The target is a 5'-3' exonuclease from a bacterium of the Terrabacteria group, and the sequence here may be just one domain of it. Its site is a mostly helical surface where aromatic and aliphatic side chains lie among acidic ones, with loops at the margins.

Target sequence: MGKLILIDGNSIANRAFYALPLLTNEKGIYTNAVYGFAMMLNNVLENEKPDHVLVAFDAGKTTFRHQTFKGYKGGRQKTPSELSEQFPFIRELLDAYDIPHYELKDYEADDIIGTLAKKAEQDKLETIIITGDRDLTQLASEQTTVYITRKGITDMEKKHT

Starting minibinder, 63 residues: QYSPEYREAFKILNLIFRDGAANVSRRNMRRLYRLMRKMRKTREGRIVTRLFRLFVKVFGSPQ

The predicted pose of the binder on its target:
Amino acid sequence: MGKLILIDGNSIANRAFYALPLLTNEKGIYTNAVYGFAMMLNNVLENEKPDHVLVAFDAGKTTFRHQTFKGYKGGRQKTPSELSEQFPFIRELLDAYDIPHYELKDYEADDIIGTLAKKAEQDKLETIIITGDRDLTQLASEQTTVYITRKGITDMEKKHT
Amino acid sequence: QYSPEYREAFKILNLIFRDGAANVSRRNMRRLYRLMRKMRKTREGRIVTRLFRLFVKVFGSPQ
Repeated sequence: MGKLILIDGNSIANRAFYALPLLTNEKGIYTNAVYGFAMMLNNVLENEKPDHVLVAFDAGKTTFRHQTFKGYKGGRQKTPSELSEQFPFIRELLDAYDIPHYELKDYEADDIIGTLAKKAEQDKLETIIITGDRDLTQLASEQTTVYITRKGITDMEKKHT
Repeated sequence: QYSPEYREAFKILNLIFRDGAANVSRRNMRRLYRLMRKMRKTREGRIVTRLFRLFVKVFGSPQ
């Protein structure tokens, strides 16, 4: 029996972006979300020593219907360009670790995570879900623990069944 | 789990991220290169090398 970590990529990147001061490199590129993601990832890999890690991203919806209909998270959520510009670097960070990351057309990251967590329970894998979205706590079970990021990216509340 | 060498390398990588490679001391840069060479045959070494390339590319400039 192995250990699986499922990471809510968009949620964690967003939390890192707002938890850390806006950092720029010498070329004016914002780096705070990449930095926070790297810190979280390195810490989790060391502390949990998982056999498998997967990061799910929202599919960057290109359909206008999804973009204009979605009004949740305060009625109007827009990803700042300062954060959206960092996602390619976050993917490069994951590639540096050889960590698979997926998005599926028409699916949000929480849908992907929910599906994989259910499959992992059927396979009797110990599973940890890392997210900033408290809605995912409903996925907690005997074999699945949900780590919710708090004010800082490295401070996490552990939710058990 | 990560070795002490990896942890030290990652601390120096964070300095590159924060300050840019040009502003990290020569002592820290020599130490990073030594750690990368020492670990070059390991998965940890591949990770550090890839992170170094990414951090220099995006977060700092080479000299």

Nothing here is measured in the laboratory; structures and binding outcomes alike are computational predictions.

At the start, the binder's first helix runs past target Y35, N42 and E46. Its third helix lays I47, L51 and L54 along the stretch containing target L93, A96 and Y97, while binder R50 and K57 form salt bridges with target D98 and E92, respectively. Each candidate is made from the incumbent, the best design so far, and compared with it.

The first candidate pairs F17G in the first helix with L54P in the third, and predicted binding is far weaker. Binder F17 originally rests against target T31 and Y35, and L54 against target E92 and L93, but the variant cannot be placed reliably. Glycine and proline both tend to destabilize helices and both remove contact surface, so either could be responsible.

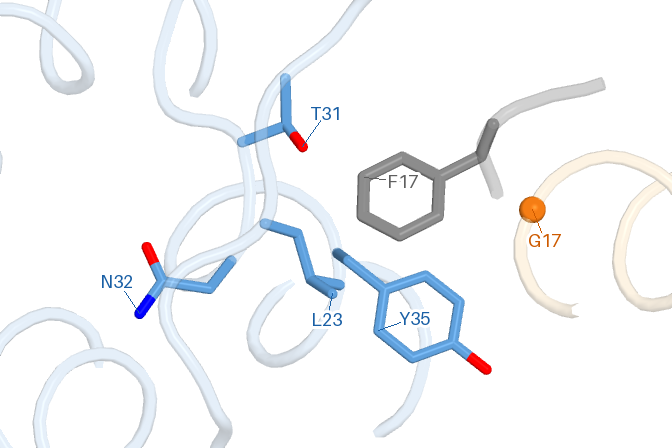
F17G is shown near target T31 and Y35 with the variant laid onto the earlier pose, the old side chain in gray, the new residue in orange and target residues in blue. In every panel, a dashed line is a polar contact in that particular model; the text counts only contacts that most of the models share.

With F17L alone, the design is predicted to bind better and becomes the incumbent. Leucine keeps the contact with target Y35 and gives up the one with T31. An aromatic ring is apparently unnecessary here, and a smaller, helix-friendly side chain may fit more comfortably.

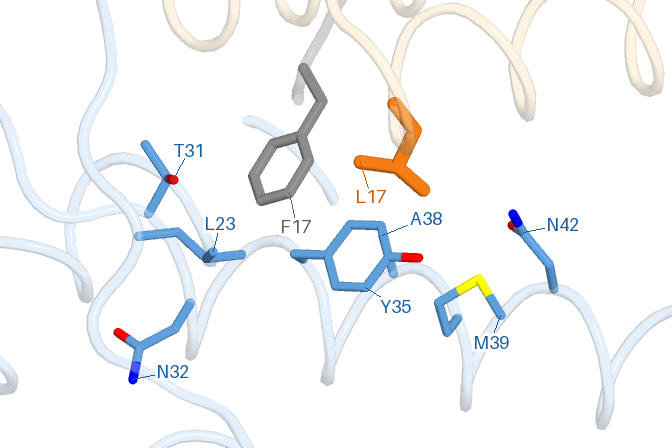
F17L is shown with target T31, Y35, A38 and M39.

Combining Y2L in the N-terminal loop with R18W in the first helix leaves predicted binding about the same, so neither is kept. Binder position 2 trades target L45 for E46, while the tryptophan retains arginine's contact with target Y35 and also reaches P21 and L23. The wider footprint brings no net benefit, though the substitutions could be offsetting each other.

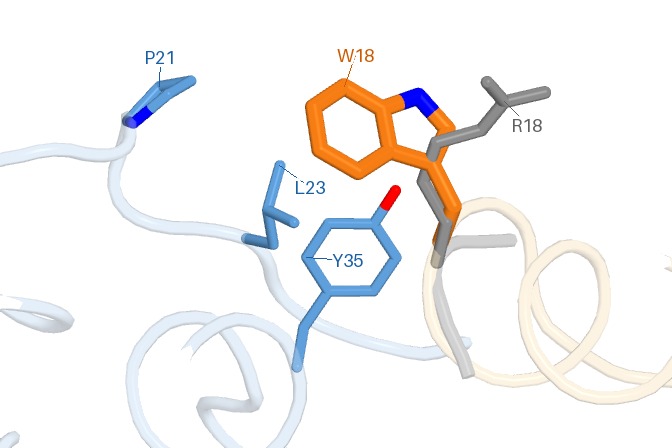
R18W appears beside target P21, L23 and Y35, with the old binder laid onto the new pose.

I47Y, in the third helix, is strongly disfavored by the calculation. The isoleucine sits against target Y97, and with tyrosine in its place no dependable arrangement of the complex emerges. The space beside that target ring may be too tight for another ring.

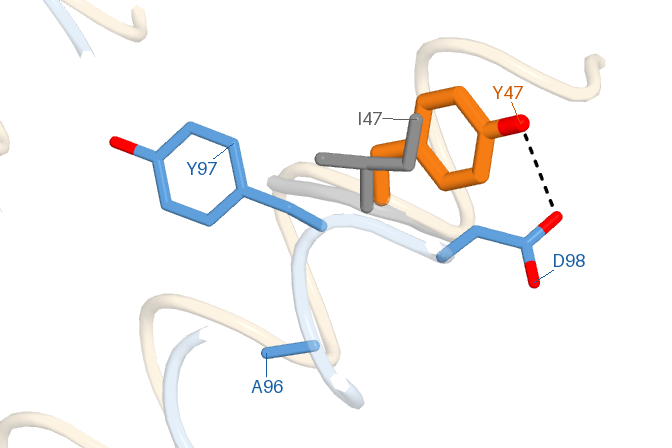
I47Y is shown with target A96, Y97 and D98.

F55Y, further along that helix, is expected to give a much stronger binder and is carried forward. Phenylalanine leans on target L93, whereas tyrosine only grazes target A38 and L93, and binder Y2 loses its contact with target L45. The added hydroxyl makes the ring more polar, but these contacts do not explain so large a gain.

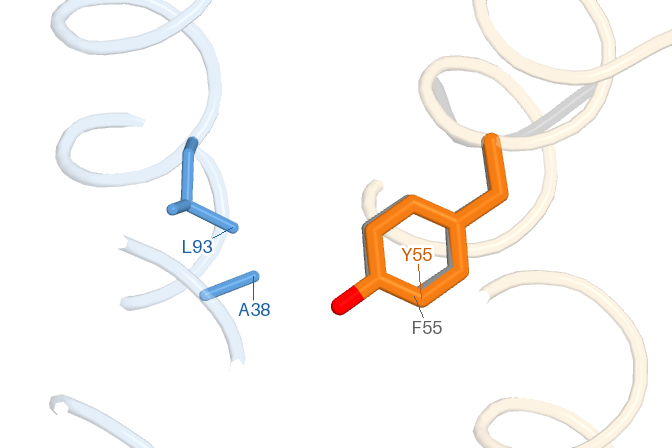
F55Y is shown alongside target A38 and L93.

Changing two third-helix neighbors together, R50K and L51N, makes predicted binding far weaker. Binder R50 normally lies against target A96, hydrogen-bonds to its backbone and pairs with target D98, while binder L51 covers target A96 and Y97. The candidate has no trustworthy bound pose. Lysine keeps the charge without arginine's spread of hydrogen-bond donors, and asparagine puts an amide on a nonpolar patch; either could hurt.

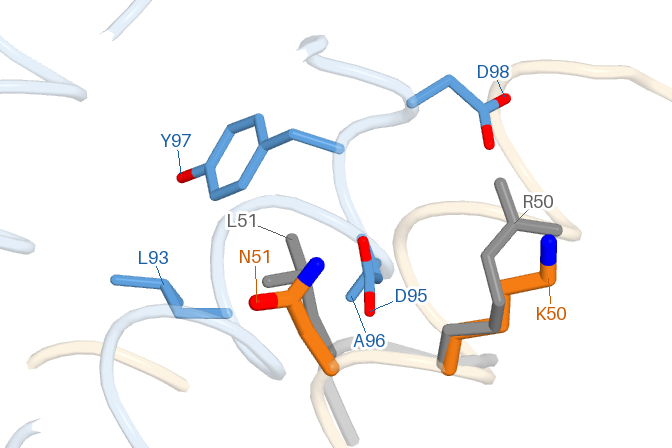
R50K and L51N are shown with target L93, A96, Y97 and D98.

The candidate carrying V58H, near the end of the third helix, is predicted to bind worse. Histidine preserves the backbone hydrogen bond to target N25 and the contact with target F89, and adds a hydrogen bond to target E92, but leaves target T31. The binder also shifts, and its first helix loses contacts with target A38, N42 and Y97. The new bond seems not to repay that displacement.

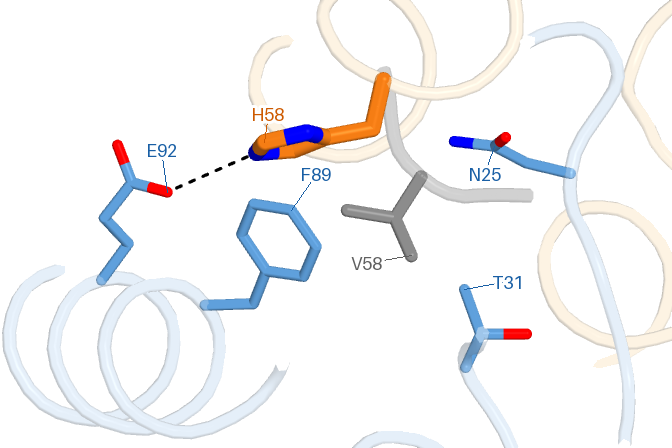
V58H is shown among target N25, T31, F89 and E92.

R43N with R50N, both in the third helix, is expected to be a much weaker binder. Both arginines form salt bridges with target D98 in the incumbent. Afterward, binder N43 has no persistent partner, and N50 touches target A96 without the backbone hydrogen bond. Binder R46 picks up a bridge to target D98, which apparently cannot make up for what the short, neutral amides lose.

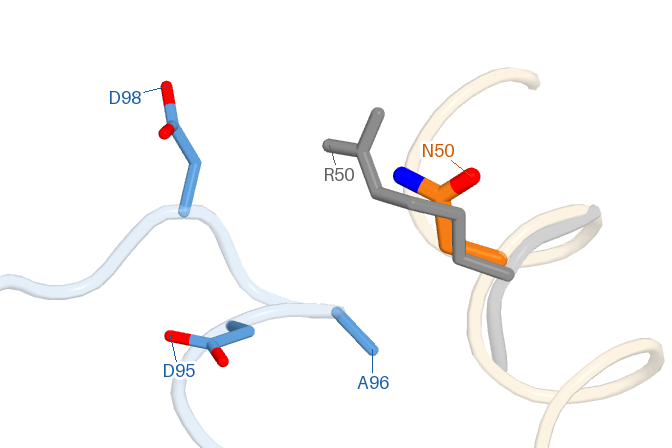
R50N is shown near target D95, A96 and D98.

The calculation strongly disfavors I47W. Like isoleucine, tryptophan contacts target Y97, but the pose moves. Binder F10, N14 and L17 lose target Y97, N42 and A38, respectively, although binder Y6 gains hydrogen bonds. As with tyrosine at this position, excess bulk is the likely problem.

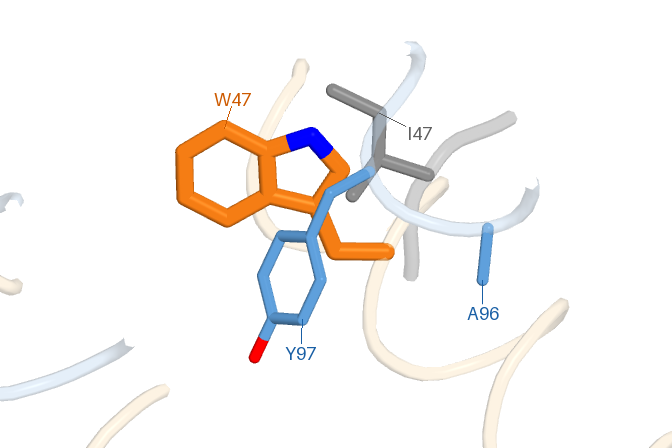
I47W is shown beside target A96 and Y97.

F10I and L17A trim two first-helix side chains, and predicted binding is stronger, making this the incumbent. Binder I10 only brushes target N42 and Y97, where phenylalanine made fuller contact, and A17 keeps target Y35 while releasing A38 and M39. Elsewhere, binder R7 gains a salt bridge with target E46, and binder R18 and Y55 settle against target Y35 and L93, respectively. Less bulk may let the helices seat better, though neither substitution can take the credit alone.

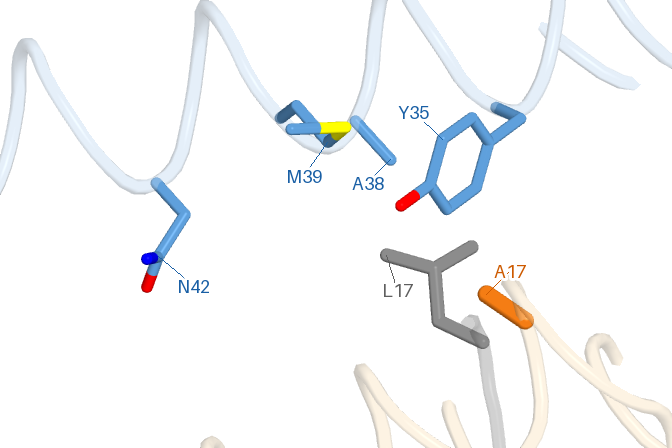
L17A is shown with target Y35, A38, M39 and N42.

A candidate with R18I in the first helix and L51F in the third is predicted to bind far worse. In the incumbent, R18 meets target Y35 and L51 meets target A96 and Y97; the variant's placement is too uncertain to assign contacts. A β-branched residue may suit the helix poorly, or the phenyl ring may crowd the interface.

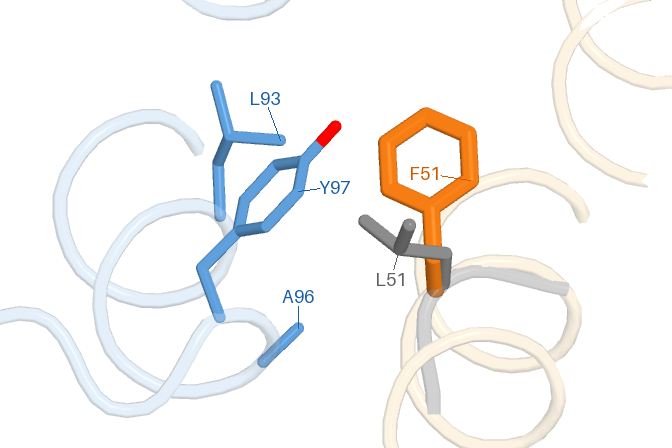
L51F appears near target L93, A96 and Y97, with the variant laid onto the earlier pose.

Predicted binding is much weaker with L54A. Leucine reaches from the third helix to target E92 and L93, whereas alanine makes no lasting contact. Since alanine is comfortable in a helix, lost nonpolar packing is a likelier cause than a damaged fold.

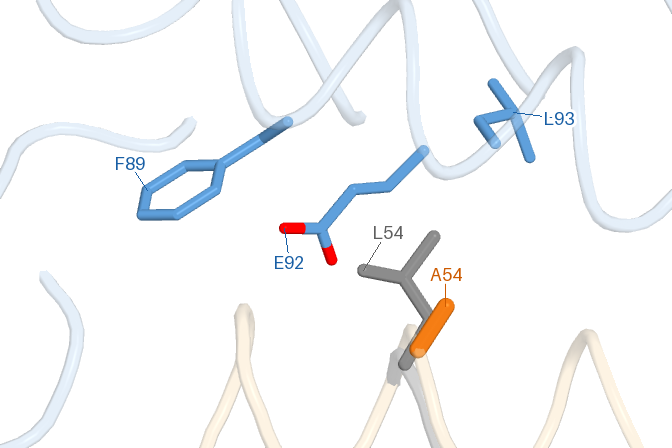
L54A is shown with target F89, E92 and L93.

I10L makes essentially no difference to predicted binding, and the incumbent keeps isoleucine. Both isomers merely skim target N42 and Y97, which may be why the position of the branch matters so little.

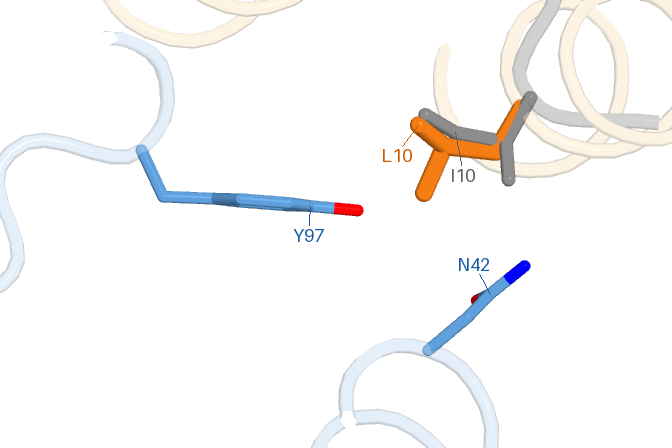
I10L is shown beside target N42 and Y97.

Together, N14I in the first helix and I47F in the third are heavily disfavored by the calculation. Binder position 14 stays in glancing contact with target Y35 and N42. The phenylalanine touches target A96 as well as Y97, but binder L51 loses target A96, R43 its bridge to target D98, and V58 its contact with target T31. This fits the other aromatics at position 47, although N14I may contribute.

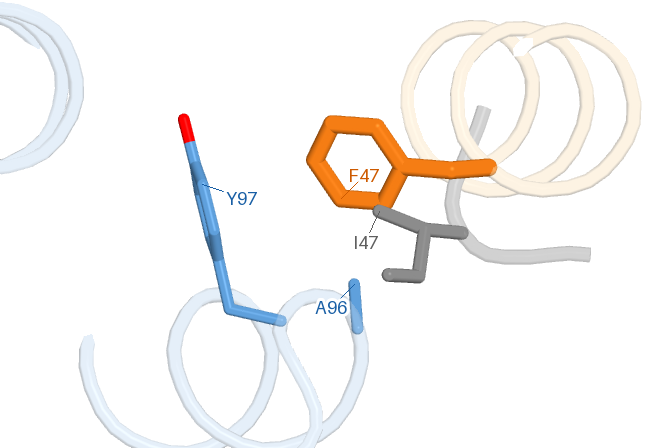
I47F is shown next to target A96 and Y97.

L54R yields what is expected to be a far weaker binder. Arginine stays against target E92 and even forms a salt bridge with it, but the contact with target L93 disappears. Alanine loses that same contact, suggesting that this position needs to cover the target leucine more than it needs to match the nearby charge.

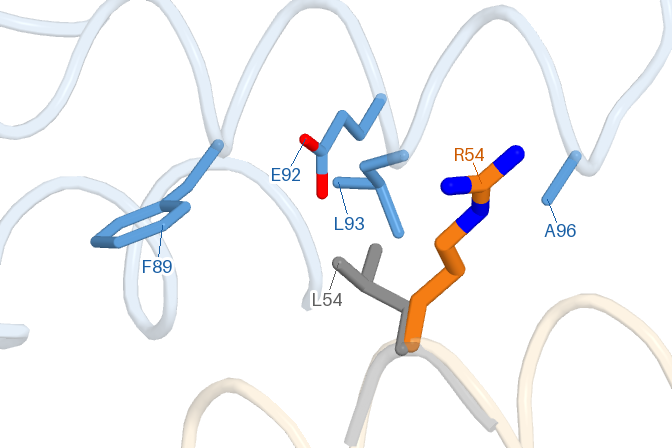
L54R is shown among target F89, E92, L93 and A96.

With R18L, the design is predicted to bind worse, so arginine stays. Both side chains lie against target Y35, and the contacts leave the difference unexplained. A strict need for charge is doubtful, since the candidate with tryptophan here, alongside Y2L, holds level.

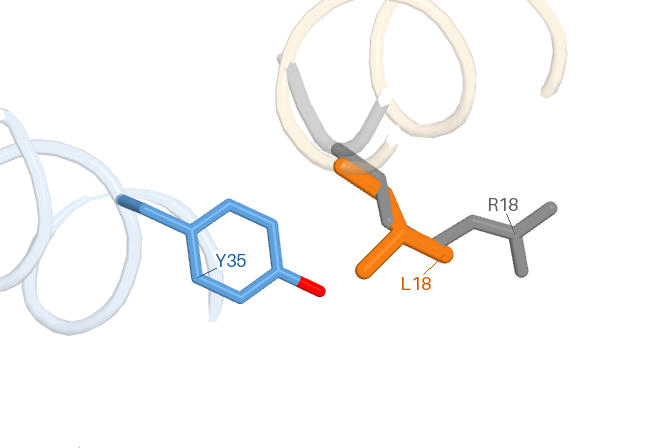
R18L is shown beside target Y35.

The best design overall is the candidate that adds F10I and L17A. Relative to the start it carries F10I, F17A and F55Y, its predicted binding is far stronger, and its interface is modelled with confidence.

Final sequence: QYSPEYREAIKILNLIARDGAANVSRRNMRRLYRLMRKMRKTREGRIVTRLFRLYVKVFGSPQ

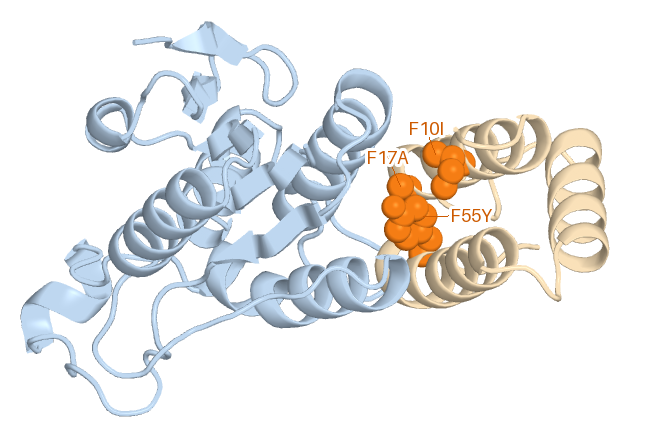
The whole final complex is shown with the target in pale blue, the binder in pale orange and the side chains that differ from the start as orange spheres.

Against this target, the predictions favor an interface carried by the binder's third helix. Medium-sized aliphatic side chains, I47, L51 and L54, cover target L93, A96 and Y97, and tyrosine is much preferred to phenylalanine at binder position 55. Long basic side chains flank that patch, with binder R43 and R50 reaching target D98 and the untested K57 reaching target E92. Binder V58 and F59 complete the surface around target T31. On the first helix, the calculation prefers isoleucine or leucine at position 10 together with alanine at 17, and arginine over leucine at 18, beside target Y35.

The predictions argue against aromatic rings at binder position 47, a tiny or charged residue at 54, and histidine at 58. From paired substitutions only, they also discourage replacing the arginines at 43 and 50, putting a polar or aromatic residue at 51, and introducing glycine or proline into the helices. An added hydrogen bond or salt bridge does not appear to compensate when it disturbs the nonpolar fit.